A leucine on a strand sits at the heart of this site, flanked by short helices and loops that carry more greasy side chains, an aspartate and several lysines. The target is a glycoprotease from Verrucomicrobiota, possibly just one domain of it, and the binder is a 63-residue miniprotein.

Target sequence: MPNHPIGVIFDWDGVIIDSHNQHELSWQRLAKEYNKDLPNNFFKETFGMRNESIIPKFFNNWIDTNNNKEVKILADRKEEIYRQIITQNGITPLEGVKELLASLKSQNIRCSIGSSTPIKNIETVINIIGLSDYFDAITAAEDVSNGKPDPEVFLKASKKIGIAPENCIVFEDAHVGIQAAIAAGMKVVAVATTHGIDQLSKAHLAVESLEKIKVEGLYKLFKA

Starting binder: MTPEEIRQELLREAQSRVAELKWDIKYIQIFGDEDDPKDRRELASFKRRLAAYEALEAILEAL

Here is the predicted structure of the unmutated complex.
């Protein structure tokens, strides 16, 4: 084991949880509230995009997308519906998440979240799944000026747990998140939740599931 | 399927297998036990299959 402390930073969606279906349902319910139809191929074309990109691109006929107040109202309502769906139906963490977090905690390894997700969404889910005690810090959408692939979110996440970027490991499932981690000077383990494992070649390690991660082996990512 | 459609499908599958085997090798190098005969056999198997699929990929690319 190296003598220096390491830190672990988790992306949220696609790593801790998979709420793809709940996001799709939230857009469908929003469309019903506005008495509108979602554009053709909406879910395929918006996969992995942020509301700030989706709304101006696809919702010009719903609201005035040049009006920041109207955009915010729509975005906030969509996320409110998402939280209602989660609260009503529940959600469970992805396979291996609880076991990995417990192992990291037992070894006193500092853990934080670095996500493009609004803080209210993270707080809603983390309380329902009972994992709030496993994370030492949260960096959410509201904490950054620049989204992935900009490294800001991961740099802030590492700072909050007091671990230098070169001693941090990021768990990510998205190409822009892998890019952000590398730009932050961190090691990145990709999880094949969103993309096939054959599409994750830029990561330092790729696995099909967090079930395959053993904490002792993570130190070997720093021995190259 | 046309012959070109068949070639493209096989090429995609070969590329996928190459990438998966590279990750299988990396995984066992990180988490495996070099003293465990099972891990040694698995690593050797992955390396043989990787070489085979890399050769197949090259053949399919050349067509």

Every structure and binding effect here is a computer model's estimate, presumably a sensible one, and none has been measured. Each round alters the baseline, the best design so far. Binder positions 16 to 31 lie on its first helix, and all residues numbered 197 or higher are the target's.

Q: Binder Tyr27 rests on target Val207 and Lys212 and hydrogen-bonds to the Lys212 backbone. Might Y27W be expected to bind more poorly?

A: Yes, much poorer binding is predicted. The complex has no reliable placement, so new contacts are unknown. The larger ring may not fit here.

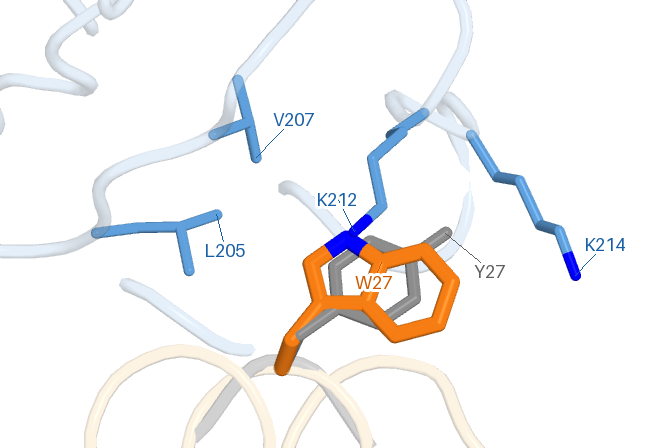
Y27W overlaid on the baseline's pose near target Val207 and Lys212, with the old side chain gray, the new one orange and target residues blue. These views use one predicted model apiece and draw its polar contacts as dashes; the text counts only contacts that most of the models share.

Q: Beside Tyr27, binder Phe31 covers target Leu205, Ile213, Lys214 and Gly217. What is the predicted verdict on Y27L with F31L: tighter, looser or the same?

A: Far looser, with no trustworthy docking. Leucines may cover too little of this surface, though neither change can be blamed individually.

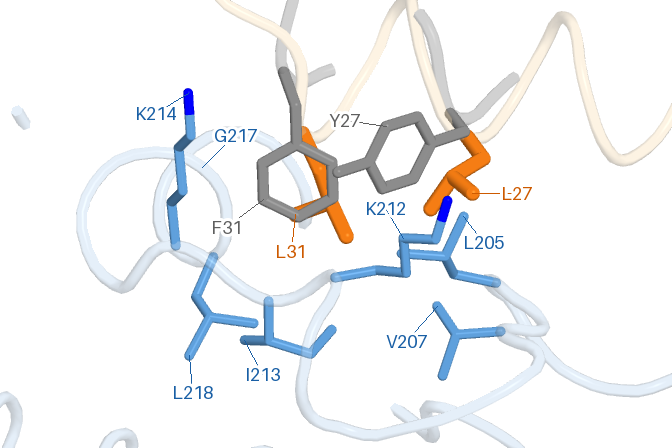
Y27L and F31L near target Leu205, Val207, Lys212 and Ile213.

Q: Binder Trp23 touches target Ile197, Ser201, His204, Leu205 and Ala206, and hydrogen-bonds to the Ile197 backbone. Is W23F bad news for predicted binding?

A: No, it improves, and W23F joins the baseline. Phe23 gives up the hydrogen bond and His204 but reaches Leu200. Binder Lys26 now meets Leu205 and Ile30 meets Leu221, while Glu20 comes near the like-charged Asp198. The smaller ring probably lets the helix settle more snugly.

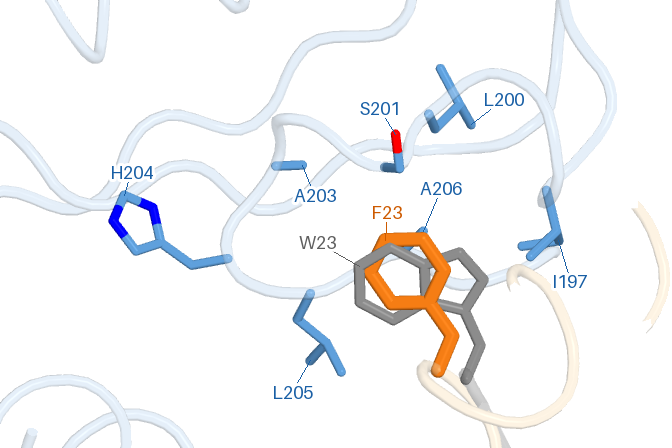
W23F among target Ile197, Leu200, Ser201 and Leu205.

Q: Binder Glu20 lies against target Ile197, near Asp198, and Phe23 sits among Ile197, Leu200, Ser201, Leu205 and Ala206. Does modelled binding survive E20F with F23Y?

A: No, it weakens sharply, and the binder's position becomes uncertain. Added bulk around Ile197 may be responsible, but this round cannot separate the changes.

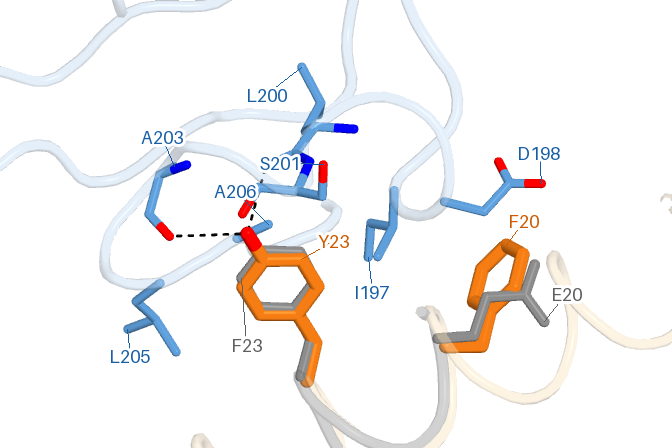
E20F and F23Y near target Ile197, Asp198 and Leu200.

Q: Suppose only predicted improvements are worth making. Does Y27D with F31D, replacing the binder's rings on target Val207, Lys212, Leu205 and Ile213, qualify?

A: It doesn't; predicted binding falls steeply and no dependable complex emerges. Despite the nearby lysines, short charged side chains probably suit this greasy patch poorly.

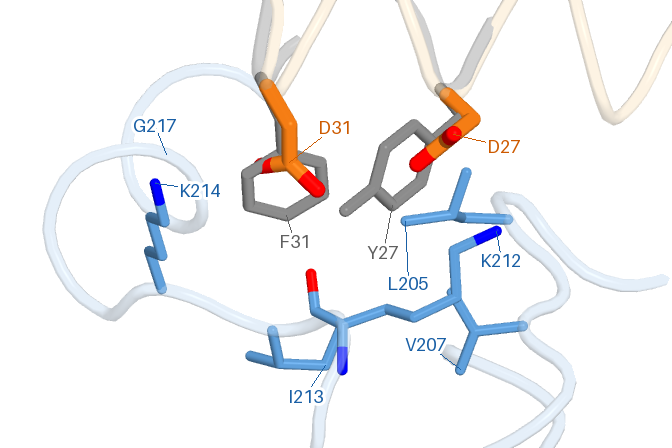
Y27D and F31D overlaid on the baseline's pose near target Leu205, Val207, Lys212 and Ile213.

Q: Binder Ser16 hydrogen-bonds to target Asp198, and Tyr27 to the Lys212 backbone. Is S16K with Y27Q predicted to be beneficial, detrimental or neutral?

A: Strongly detrimental. The model cannot place the binder with confidence. Losing either the serine's bond or the tyrosine's ring could be the cause.

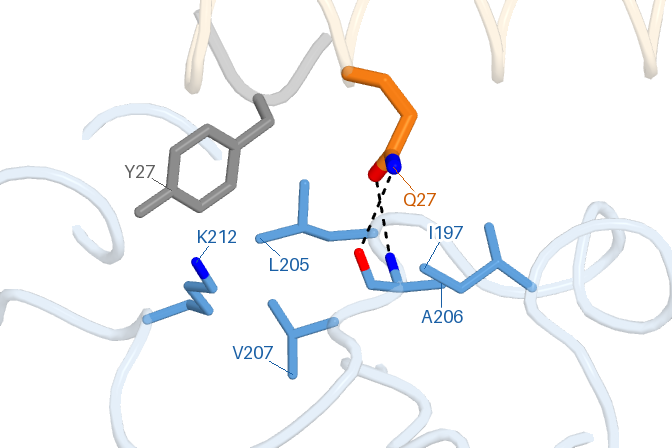
Y27Q near target Val207 and Lys212.

Q: Binder Ala19 touches only target Asp198. Might A19I be expected to bind more poorly?

A: No, it should bind far better, and the baseline takes it on. Ile19 keeps Asp198 and adds Ser201. Its branched side chain likely fills space that alanine leaves empty, even though both partners are polar.

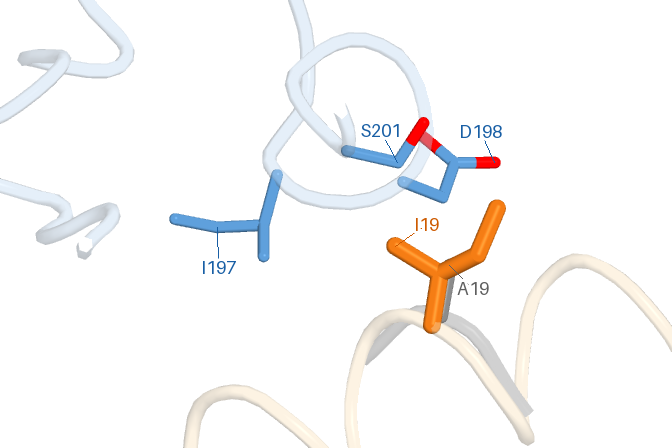
A19I beside target Asp198 and Ser201.

Q: Binder Ile30 contacts target Leu205, Gly217, Lys220 and Leu221, a turn along from Tyr27 on Val207 and Lys212. Is Y27F with I30M predicted to bind tighter, looser or the same?

A: About the same, so the baseline stays. Phe27 keeps both partners without the hydrogen bond, and Met30 loses Gly217. Binder Phe31 gains Leu218, and new backbone hydrogen bonds link Phe31 to Lys214 and binder Gln29 to Lys220. The ring at 27 seems more important than its hydroxyl, although these gains could mask a loss.

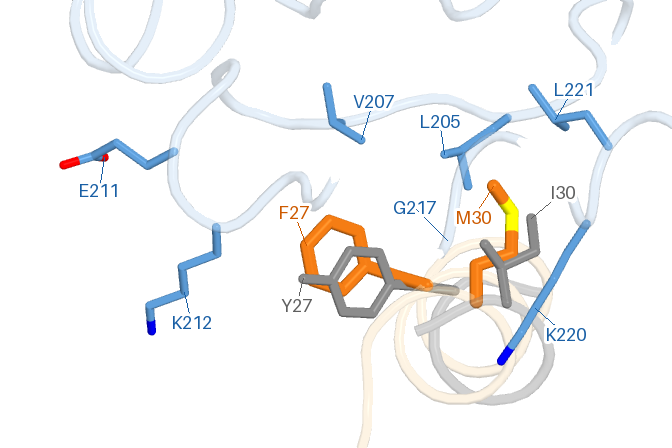
Y27F and I30M near target Leu205, Val207, Lys212 and Leu221.

Q: Binder Phe23 nestles against target Ile197, Leu200, Ser201, Leu205 and Ala206. Is F23Y alone bad news for predicted binding?

A: No, it is roughly neutral, and Phe23 remains. Tyr23 keeps those contacts and hydrogen-bonds to the backbone of Leu200, Ser201 and Ala203. These bonds may only repay the cost of taking the hydroxyl out of water. The result casts suspicion on E20F in the earlier pair, though the baseline has since changed.

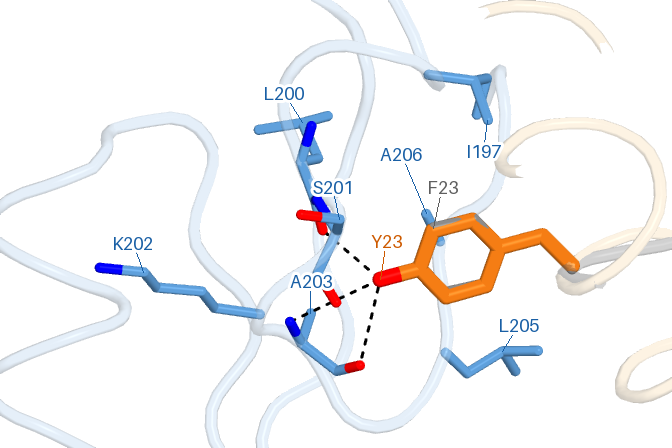
F23Y near target Leu200, Ser201 and Ala203.

Q: Does modelled binding survive Y27E, which replaces the binder's ring against target Val207 and Lys212?

A: No, it weakens. Glu27 still touches Val207 and forms a salt bridge with Lys212, but the backbone hydrogen bond goes. Phe31 gains Leu218 and a backbone bond to Lys214, while Ile30 loses Leu221. A surface charge pair apparently cannot replace the ring's packing.

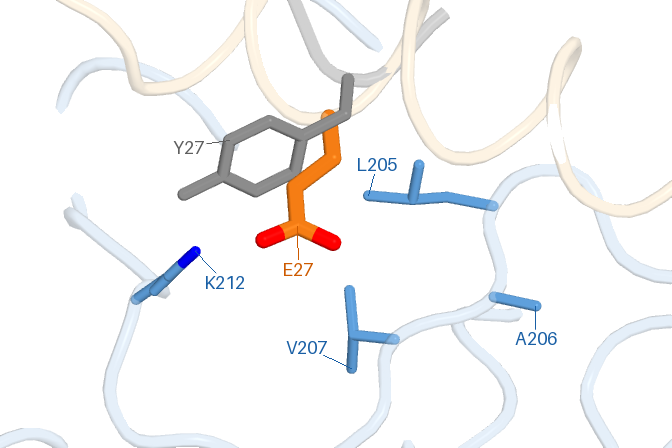
Y27E beside target Val207 and Lys212.

Q: Binder Glu20 touches target Ile197 and Asp198, and Phe23 reaches Leu200. Does E20Y with F23W qualify as a predicted improvement?

A: It doesn't; binding is expected to drop greatly. Tyr20 keeps both partners, and Trp23 recovers its original contacts at the expense of Leu200. Ser16 loses its packing against Asp198, Ile19 loses Ser201 and Lys26 loses Leu205. The large rings may prop the helix away, with each one's share unknown.

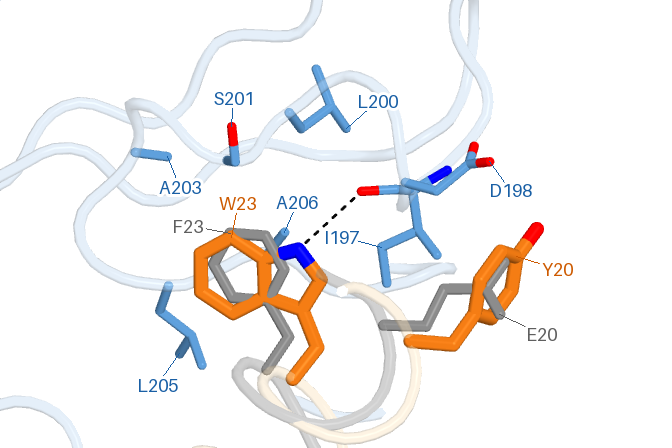
E20Y and F23W near target Ile197, Asp198 and Leu200.

Q: Binder Phe31 lies across target Leu205, Ile213, Lys214 and Gly217. Which prediction fits F31D alone: beneficial, detrimental or neutral?

A: Severely detrimental, leaving no credible binding arrangement. Even with Tyr27 intact, this spot appears to need hydrophobic cover that aspartate cannot give.

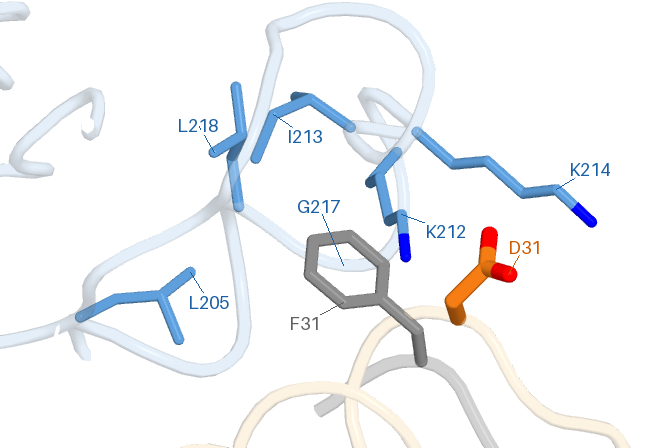
F31D near target Leu205, Ile213, Lys214 and Gly217.

Q: Binder Glu20 touches target Ile197 and the like-charged Asp198, while Glu54, on the second helix, has no lasting target contact. Might E20K with E54Q be expected to bind more poorly?

A: No, it should bind better, and both changes enter the baseline. Lys20 touches the same residues, with no salt bridge modelled, and Gln54 stays clear of the target. Relief of repulsion with Asp198 is plausible, but neither change is tested alone.

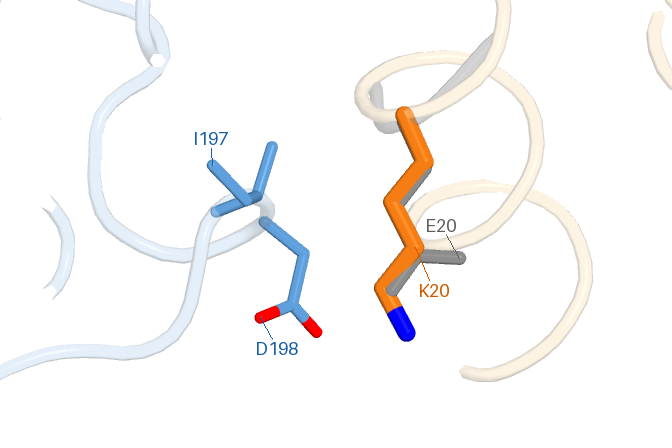
E20K beside target Ile197 and Asp198.

Q: Binder Lys26 leans on target Leu205, and Gly32, in the loop after the helix, grazes Lys220. What is the predicted verdict on K26G with G32V?

A: Much looser. Gly26 hardly reaches Leu205, Val32 makes no consistent contact, and Lys20 loses Ile197. Glycine may cost packing and helix stability, while valine may strain the loop.

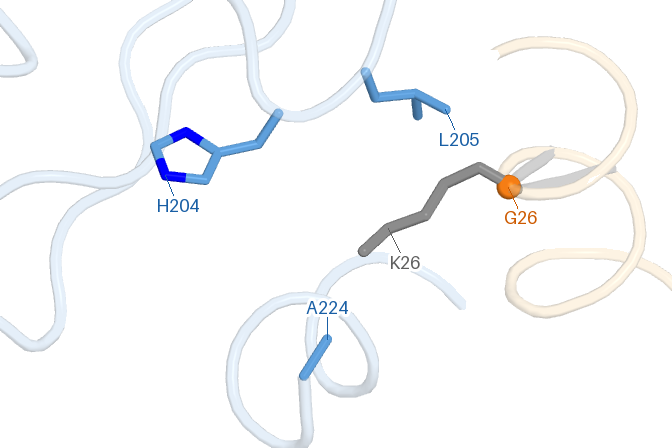
K26G near target His204 and Leu205.

Q: Binder Ser16 sits against target Asp198 and hydrogen-bonds to it. Is S16Y bad news for predicted binding?

A: Yes, it suffers badly. Tyr16 touches Asp198 without the hydrogen bond, and Lys20 loses that residue. The longer side chain probably cannot put its hydroxyl where serine does.

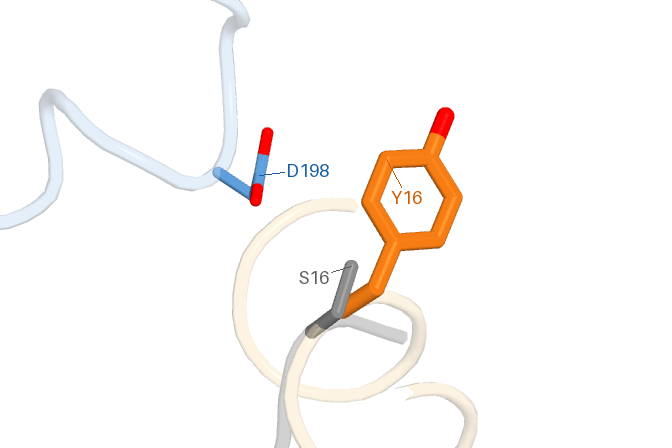
S16Y beside target Asp198.

Q: Binder Gly32 only brushes target Lys220. Does modelled binding survive G32I?

A: No, it weakens. Ile32 finds no stable partner, and contacts explain little here. The loop may need a backbone shape that glycine adopts more easily than isoleucine or valine.

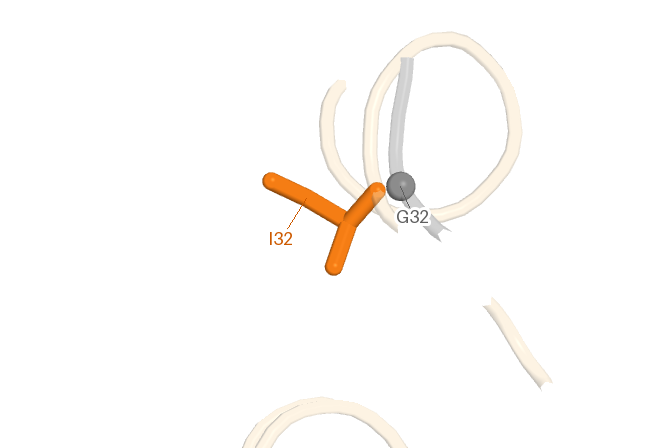
G32I, with no target residue close enough to draw.

The best design overall carries A19I, E20K, W23F and E54Q. It is predicted to bind far better than the start, with a confidently modelled interface.

Final binder: MTPEEIRQELLREAQSRVIKLKFDIKYIQIFGDEDDPKDRRELASFKRRLAAYQALEAILEAL

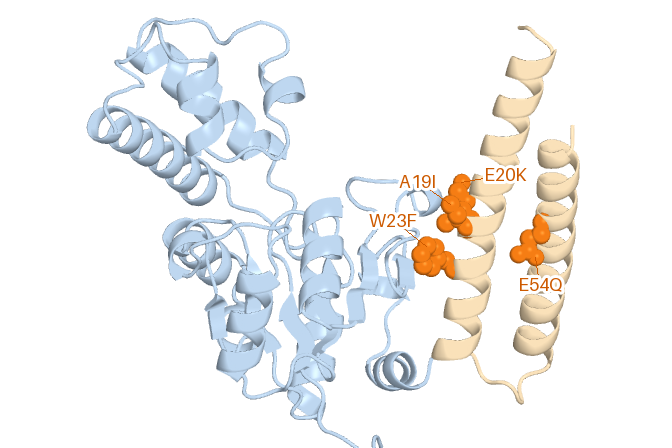
The final complex, with the target pale blue, the binder pale orange and side chains that differ from the start as orange spheres.

The predictions favor a helix that lays hydrophobic side chains around target Leu205. Binder position 23 suits phenylalanine or tyrosine against Ile197 and Leu200. Position 27 suits tyrosine, and possibly phenylalanine, against Val207 and Lys212. Phe31 covers Ile213 and Gly217, while Ile30 reaches Leu221 and hydrogen-bonds through its backbone to Lys220. Around Asp198, the preferred set is a small hydrogen-bonding serine at 16, a space-filling isoleucine at 19 and, as tested together with Gln54, lysine at 20.

The same predictions argue against tryptophan at 23 or 27, acids at 27 or 31, tyrosine at 16 and branched side chains in place of Gly32. On the weaker evidence of paired changes, they also discourage rings at 20 and giving up Lys26.